# Fitting a helical minibinder to a neocarzinostatin family protein

A helix is a fairly rigid cylinder, while this site is an uneven surface of strands and loops, where nonpolar side chains mix with polar groups. The chemical problem is to cover that surface without crowding it or burying polar atoms that have no partner. The target is a neocarzinostatin family protein from Pseudonocardiaceae, and the binder has 66 residues.

Target sequence: MTFGRQGIARMAAVLFLGGALVGSTPAFAAAATISVTPTTGLNDGQAVSVTGNGYPAGDTVAAVQCNTPVDPAQISCNFVDNAQAVAGADGGFSVSLTVRAQFDGFSPVTGKPAGHVDCTVAPGCGAAAGSLTTPEVFAGPVPIAFGPAPLR

Starting binder: DEEEEAYAQFFALLGVNKLIKNGILTEEDYEKFVEKYGEEEFFYIFAEYGKNPELLKEFLKAFKKQ

Structure prediction before any mutation:
């Protein structure tokens, strides 16, 4: 049994190289989308609706809250609190995600806790959703904001 | 691309956690594999077998015999 030297970016390459010589190339990776409702005027502990499309049918998909830093190395997400659903035959799901004004972040870059996240301080937070078995298929982050709703 | 890697990595790690919570994978098995081959090699196998838990169990049995 032989393993290649590959990471998450290489998971997409594995799909390319993991087939026989045919090379099962993903035809349309990262085609997923989500809608989040509401995205402004949120209170700590409020539920938002996350509706997704374009996920592989039957996959478990998690909706999660993350910070939205300018530097991708500082991305961290709420690992312990997320909402999960199974994508239907049409590739869609709908789930209720409880959002927090603050949470303890987990860094996927380091694989470790990344400290306190305060979503009321710029650059804020967003909601993302990704497949737990085809994790290169994800959408977001969709920005979310806590506090009074913007003027209409 | 770094942003995409970060999100994909996060969801992959949630997937590992789900396998552990469901009893398909032990934390020890994951740690031993990662220590020997690295986290990247684990996700290679996870992508290949992750949608078929019974195949992943058979892979892990073979790994433990080494």
């Amino acid at each position: 049994m032989t393993f290649g030297r590959q990471g998450i970016a290489r998971m997409a390459a594995v799909l390319f190289l993991g087939g026989a010589l045919v090379g099962s190339t993903p035809a349309f990776a990262a085609a997923a989308t989500i809608s989040v409702t509401p995205t402004t005027g949120l209170n700590d502990g409020q539920a938002v609706s996350v509706t997704g499309n374009g996920y592989p049918a039957g996959d478990t998909v998690a909706a999660v809250q993350c910070n939205t830093p300018v530097d991708p190395a500082q991305i961290s997400c709420n690992f312990v609190d997320n909402a999960q659903a199974v994508a239907g035959a049409d590739g869609g799901f709908s789930v209720s995600l409880t959002v927090r004004a603050q949470f303890d972040g987990f860094s996927p870059v380091t694989g470790k806790p990344a400290g306190h996240v305060d979503c009321t301080v710029a650059p804020g937070c967003g909601a993302a959703a990704g497949s737990l078995t085809t994790p290169e298929v994800f959408a977001g982050p969709v920005p979310i904001a806590f506090g009074p709703a913007p003027l209409r | 691309d770094e942003e995409e890697e970060a999100y994909a990595q996060f969801f992959a790690l949630l997937g590992v956690n789900k396998l552990i919570k469901n009893g398909i994978l032990t934390e020890e098995d994951y740690e031993k594999f990662v220590e020997k081959y690295g986290e990247e090699e684990f996700f290679y196998i996870f992508a290949e077998y992750g949608k078929n838990p019974e195949l992943l169990k058979e892979f892990l049995k073979a790994f433990k015999k080494q």

All structures and binding outcomes here are computed predictions, with no measurement behind them. Each round mutates the parent, the best design so far, and is compared with it. Mutations always refer to the binder.

## The middle of helix 1

Round 1 combines E5Q/Y7L/F11Q. Binder Glu5 has no lasting contact, Tyr7 lies against target Cys66, Ile75, Ala128, Phe138 and Pro141, and Phe11 rests on target Ala62, Val64, the Ala128–Gly130 strand, Leu132, Pro135 and Phe138. Predicted affinity is far lower, and the parent stays. No reliable complex emerges, probably because two broadly engaged rings are gone, though their separate shares are unknown.

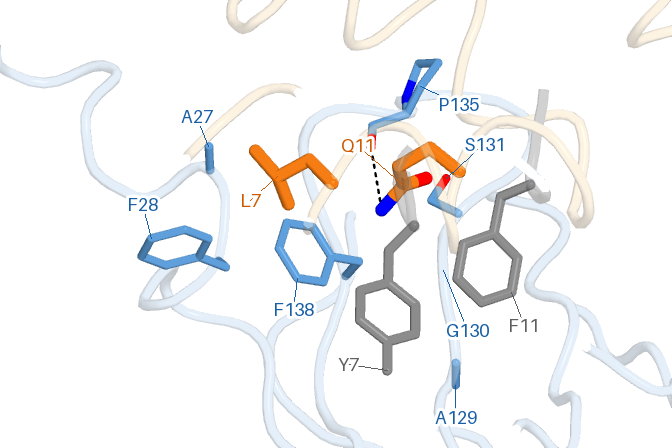
F11Q and Y7L near target Gly130, Pro135 and Phe138, with old side chains in gray, new ones in orange and target residues in blue. Here and below, any dashes link polar atoms that lie close in one sampled model; the discussion ignores those that don't recur across predictions.

Round 2 tests F10L/E40D/E41A. Binder Phe10 touches target Val64, Cys77, Phe79, Phe106 and Pro108, while neither glutamate holds a contact. Predicted affinity is about the same, so the parent is kept. In a shifted pose, Leu10 retains target Cys77, Phe79 and Pro108, and binder Leu13 also reaches Phe79. This patch apparently does not require a ring.

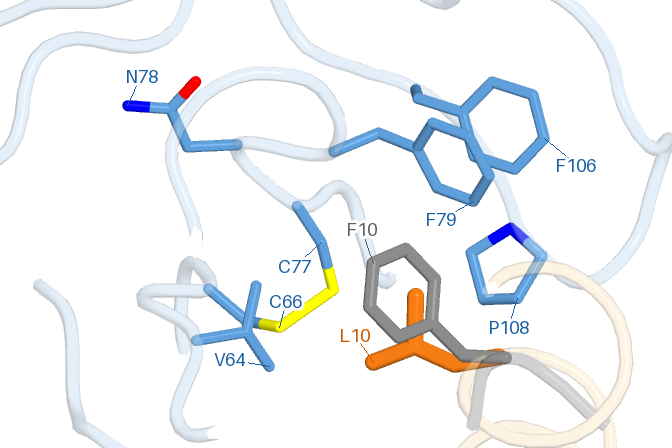
F10L beside target Cys77, Phe79, Phe106 and Pro108.

Round 3 makes L14S/E40G/E48G. Binder Leu14 sits against target Phe79, Asn82 and Leu132; Glu48 grazes target Val14 and Gly18, and Glu40 is free. The variant has lower predicted affinity and is dropped. Ser14 only brushes its neighbours, and binder Phe46 loses target Leu132 and Thr133. Serine may be too small here, but the glycines could also loosen helix 3.

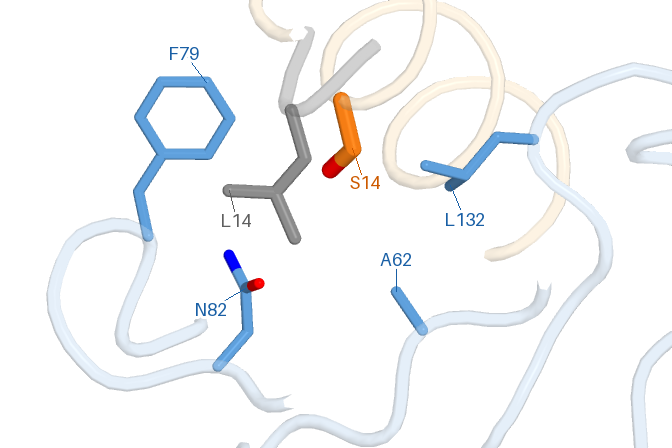
L14S near target Phe79, Asn82 and Leu132.

Round 4 tries L14F/F43I/G50A. Besides Leu14, this replaces binder Phe43, which has no regular partner, and Gly50, a loop residue skimming target Thr133. Predicted affinity falls steeply, leaving the parent in place. The model cannot dock the variant with confidence. A rigid ring may crowd position 14, or the loop may need glycine's flexibility.

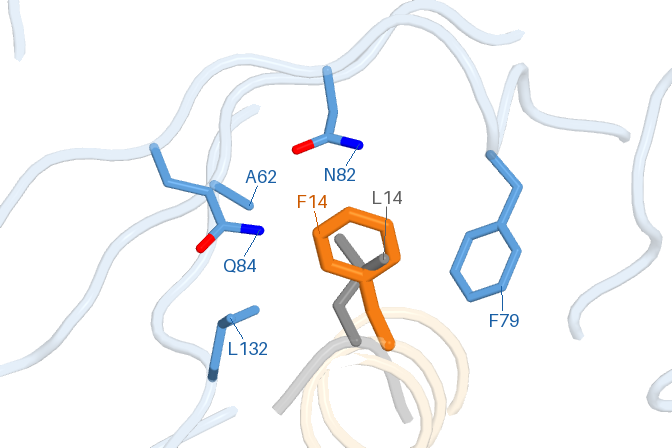
L14F among target Ala62, Phe79, Asn82 and Leu132.

Round 5 introduces Q9N/F10T/L13K. Binder Gln9 touches target Pro108, Phe10 covers the patch around target Phe79, and Leu13 meets target Phe106. Predicted affinity hardly moves, and the mutations are not kept. Asn9 still reaches Pro108, Thr10 keeps Cys77 and Phe79, and Lys13 lies along Phe79 and Phe106. Lysine's hydrocarbon stem plausibly stands in for leucine.

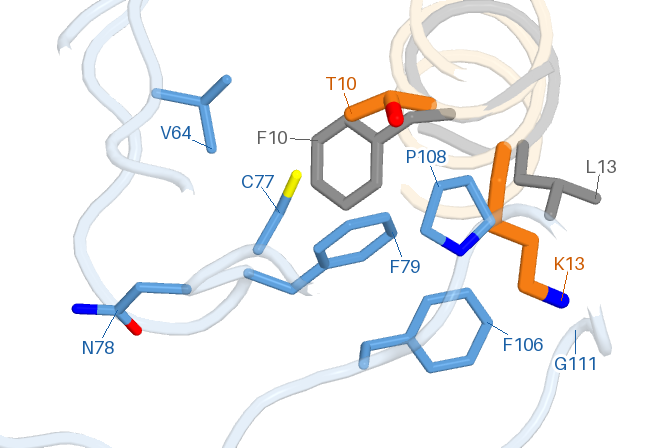
F10T and L13K by target Cys77, Phe79 and Phe106.

## The edges of the helix 1 interface

Round 6 pairs E3Q/A47V. Binder Glu3 rests on target Pro72 and Ile75, and Ala47 has no stable contact. With predicted affinity essentially unchanged, the parent remains. Gln3 keeps both partners, suggesting that the charge is dispensable. Val47 gains target Pro135, but the salt bridge from binder Lys51 to target Asp59 disappears, so gain and loss may cancel.

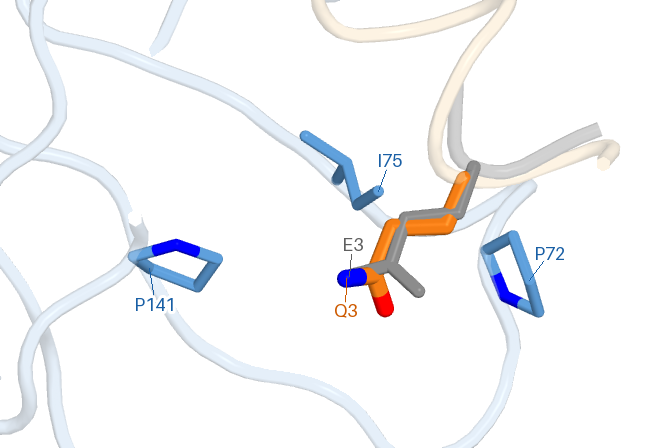
E3Q next to target Pro72 and Ile75.

Round 7 examines Q9W/N17E/F43I. Binder Gln9 contacts target Pro108, Asn17 contacts target Phe79, and Phe43 is unengaged. Predicted affinity stays level, and nothing is carried forward. Trp9 hydrogen-bonds to the Pro108 backbone and Glu17 keeps Phe79, but the binder moves and its Lys51 salt bridge breaks. The tolerance of F43I here points toward L14F or G50A as the trouble in round 4.

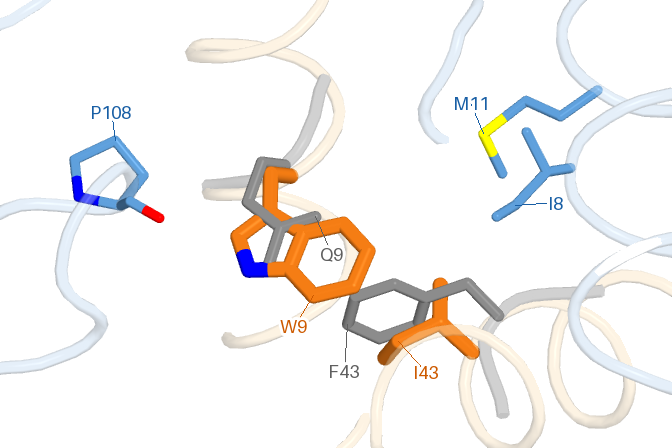
Q9W and F43I with target Ile8, Met11 and Pro108.

Round 8 brings E5V/K18N/E41V. Of the old residues, only binder Lys18 has a steady partner, target Thr60. The prediction shows no real change in affinity, so the parent stands. Asn18 hydrogen-bonds to target Gln84 instead, and neither valine engages. A hydrogen bond at an edge often gains little, since it replaces bonds to water.

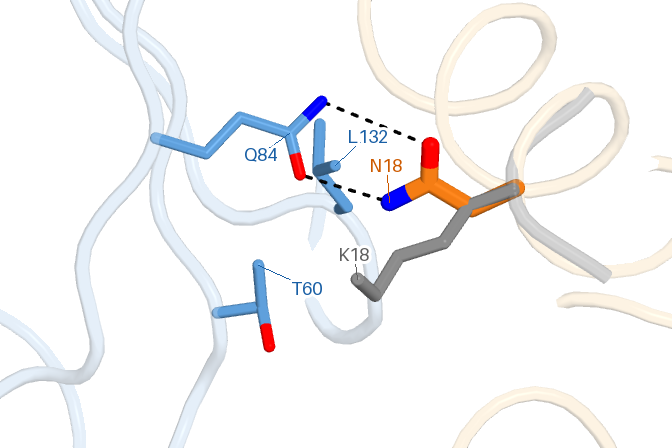
K18N near target Thr60, Gln84 and Leu132.

Round 9 applies L14K/E41Y, replacing the binder leucine between target Phe79, Asn82 and Leu132, along with the uninvolved Glu41. Predicted affinity matches that of the parent, which is retained. Lys14 still touches Phe79 and Leu132 and hydrogen-bonds to the Phe79 backbone. Set beside serine and phenylalanine, this suggests that position 14 suits a fairly long, flexible side chain, even a charged one.

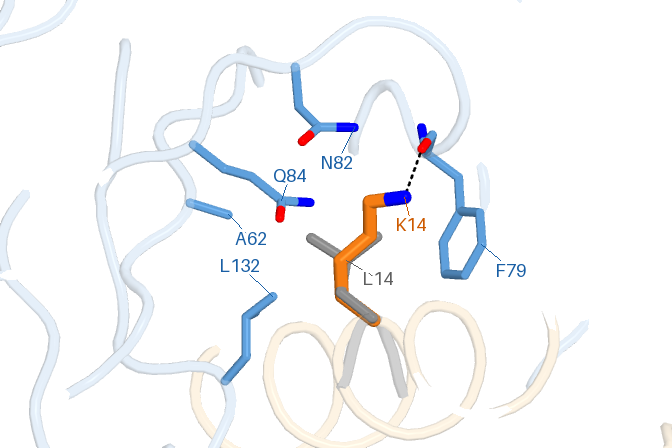
L14K among target Phe79, Asn82, Gln84 and Leu132.

Round 10 joins Q9N/N17L/E40D. Binder Gln9 and Asn17 touch target Pro108 and Phe79 respectively, and Glu40 has no partner. Here predicted affinity is lower, and the variant is set aside. Leu17 keeps Phe79, but the binder resettles, Asn9 nearly leaves Pro108, and binder Phe46 loses target Thr133. Q9N and E40D were each tolerated earlier, which casts suspicion on N17L, though the contacts offer no clear cause.

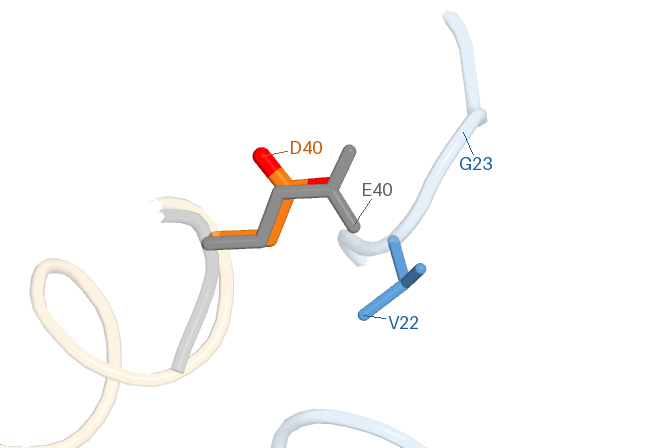
E40D near target Val22 and Gly23, with the old binder laid onto the new pose.

## The strand surface and the target's N-terminal segment

Round 11 makes Q9L/F11S/F59E. Binder Gln9 meets target Pro108, Phe11 covers the strand around target Gly130, and Phe59 touches target Met1 and Phe3. The result is much lower predicted affinity, and the parent stays. No trustworthy pose is found. Serine would leave most of the Phe11 site empty, although removing Phe59 may contribute.

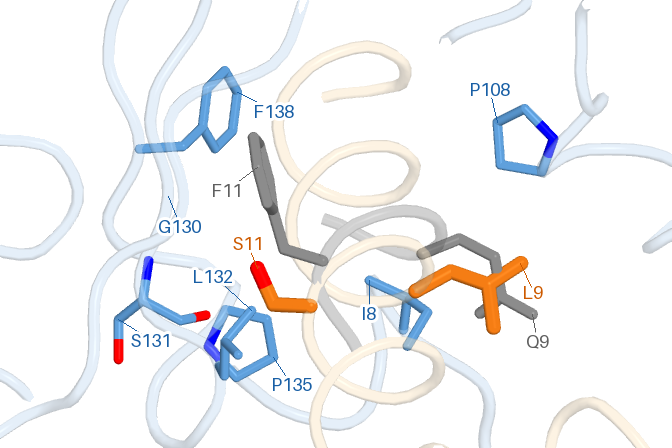
F11S and Q9L near target Pro108, Gly130, Pro135 and Phe138, with the variant laid onto the earlier design's pose.

Round 12 tests E4D/Q9L/Y44F. Binder Glu4 leans on target Phe138, Gln9 on target Pro108, and Tyr44 has no persistent contact. Predicted affinity holds steady, and the variant is not adopted. Asp4 and Leu9 keep the same partners, while Phe44 finds target Phe16. Q9L is therefore an unlikely explanation for round 11.

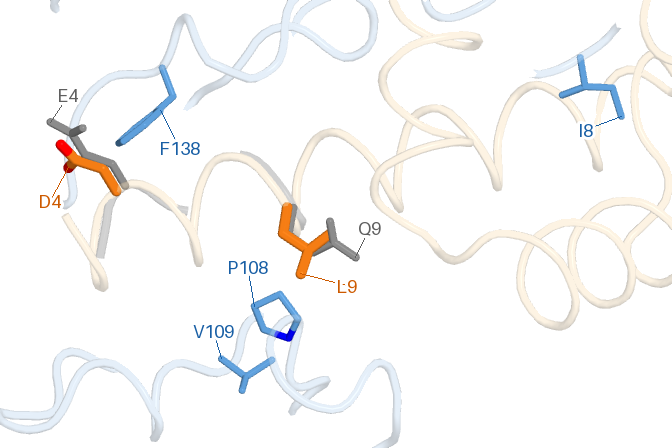
Q9L and E4D beside target Pro108, Val109 and Phe138.

Round 13 tries F11I/F59Y, replacing the binder rings that face the target's Gly130 strand and its Met1 and Phe3. Predicted affinity drops sharply, so the parent is kept. Again the complex cannot be placed reliably. F59Y only adds a hydroxyl, making F11I the likelier cause: isoleucine is nonpolar, but its branched shape cannot mimic a flat ring.

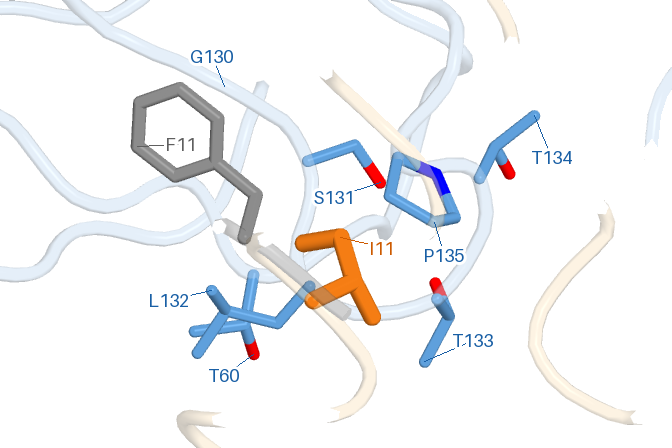
F11I near target Gly130, Leu132 and Pro135, with the variant laid onto the earlier design's pose.

Round 14 pairs E5M/F33L, at binder positions with no consistent target contact. Predicted affinity is much as before, and the parent continues. Met5 just grazes target Ala12 and Phe16, and Leu33 stays unengaged. Such glancing contact probably buries too little surface to matter.

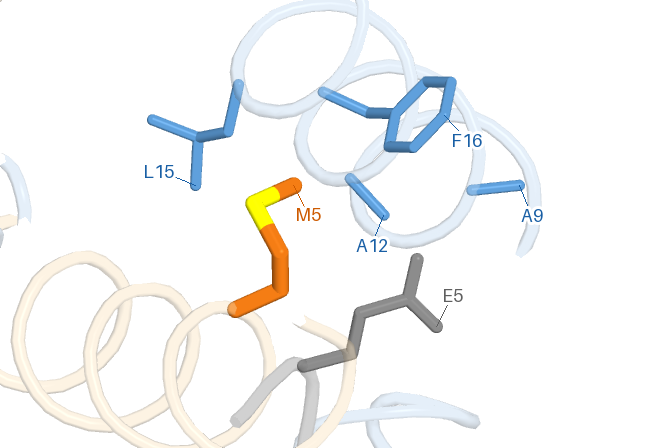
E5M near target Ala12, Leu15 and Phe16.

Round 15 combines Y7R/F11M/F43V. Binder Tyr7 and Phe11 flank target Ala128 and Phe138, while Phe43 has no fixed partner. Far lower predicted affinity leaves the parent unchanged. The model yields no credible complex. Every Phe11 replacement has ended this way, suggesting a need for its ring, although each came with other mutations, here including the loss of Tyr7.

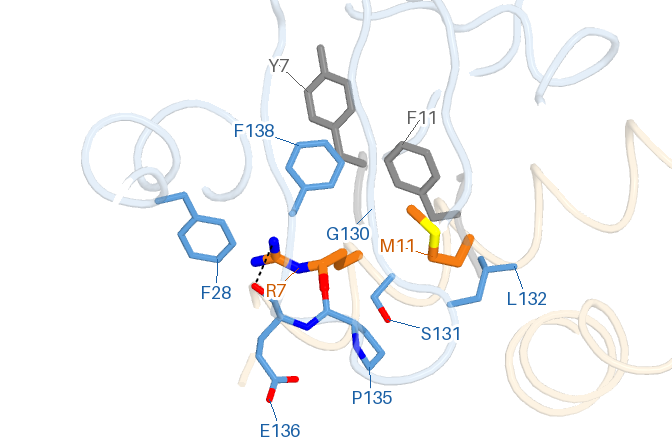
F11M and Y7R near target Gly130, Pro135 and Phe138.

## The loops bordering the site

Round 16 introduces E3Y/A8R/F46L/A47S. Binder Glu3 touches target Pro72 and Ile75, Ala8 skims target Pro135, Glu136 and Phe138, Phe46 meets target Leu132 and Thr133, and Ala47 is free. Predicted affinity is higher, and this variant becomes the parent.

Tyr3 keeps its partners and adds a hydrogen bond to the backbone of target Pro69. Arg8 lies against Pro135 and Glu136, Leu46 retains Thr133, and Ser47 brushes Thr133 and Thr134. As the pose adjusts, binder Glu2 no longer sits close to the like charge of target Asp71. Longer reach and less repulsion may both help, but no single mutation can be credited.

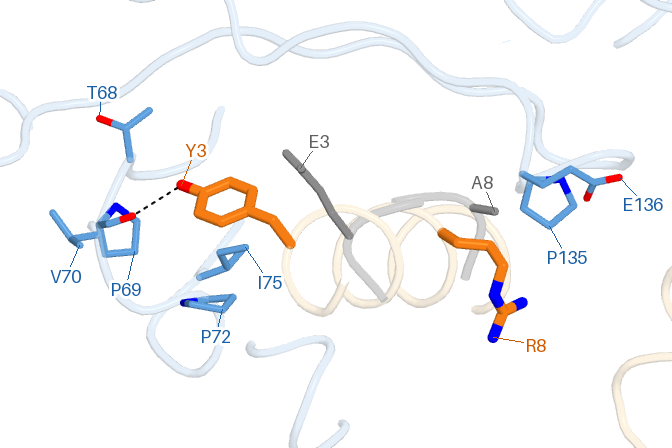
E3Y and A8R by target Pro69, Pro72, Ile75, Pro135 and Glu136.

Round 17 adds Q9R/F10L/K51R. Binder Gln9 touches target Pro108, Phe10 covers the Phe79 patch, and Lys51 contacts target Ala57 and Gly58 while pairing with Asp59. Predicted affinity rises, and the mutations pass into a new parent. Arg9 hydrogen-bonds to the backbone of target Pro108 and Val109, and Arg51 keeps the salt bridge while bonding to target Thr134. Leu10 behaves as in round 2, where it brought no evident gain, so the arginines, with their several hydrogen-bond donors, are the likelier contributors.

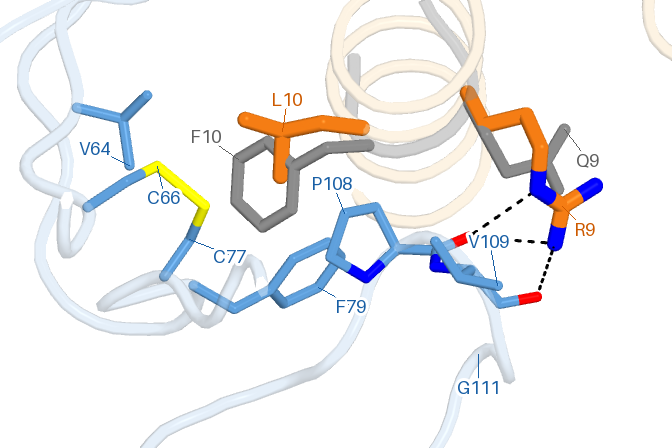
F10L and Q9R beside target Cys77, Phe79, Pro108 and Val109.

Round 18 makes S47T/A62E. Binder Ser47 only grazes target Thr133, and Ala62 touches target Phe3. The variant shows higher predicted affinity, and both mutations are kept. Thr47 hydrogen-bonds to the Thr133 backbone, and Glu62 lies against target Ile8. Threonine's extra methyl group may hold the hydroxyl in position, though the two changes are not separated.

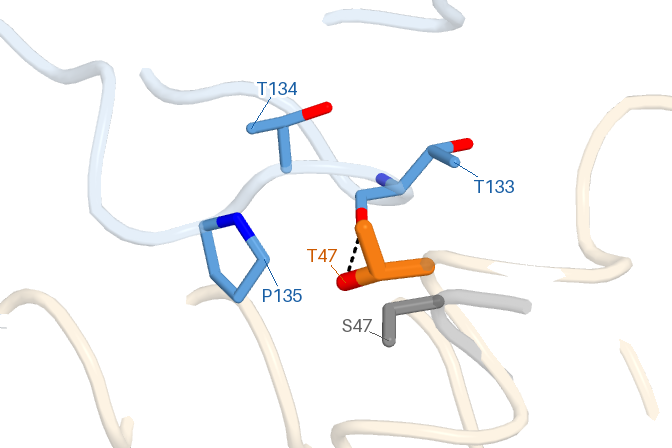
S47T next to target Thr133, Thr134 and Pro135.

## What the target asks of a binder

The best design is that of round 18, carrying E3Y/A8R/Q9R/F10L/F46L/A47T/K51R/A62E. Its predicted affinity is far higher than that of the starting binder, and its interface is modelled with confidence.

Final binder: DEYEEAYRRLFALLGVNKLIKNGILTEEDYEKFVEKYGEEEFFYILTEYGRNPELLKEFLKEFKKQ

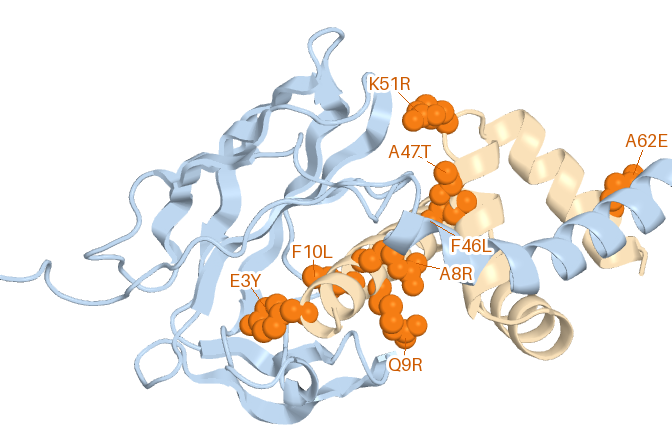
The whole final complex, with the target in pale blue, the binder in pale orange and side chains that differ from the start as orange spheres.

The predictions favor an aromatic anchor on binder helix 1: Phe11 over the target's Ala128–Gly130 strand, with Tyr7 between target Ile75 and Phe138. The case for Tyr7 is weaker, since it is never changed without Phe11. Facing target Phe79, binder positions 10 and 13 accept varied side chains with some nonpolar surface, while position 14 suits leucine or lysine.

Around this core, the favored design reaches the target's loops. Binder Tyr3, Arg9 and Thr47 hydrogen-bond to the backbones of target Pro69, Pro108 and Thr133 respectively, Arg8 lies along target Pro135 and Glu136, and Arg51 pairs with target Asp59.

The predictions chiefly discourage replacing Phe11, even with another nonpolar residue. More tentatively, they disfavor serine or phenylalanine at position 14, leucine at 17, glycines in helix 3 and alanine in place of Gly50. Nonpolar residues at outlying positions such as 5 and 41 bring no predicted benefit.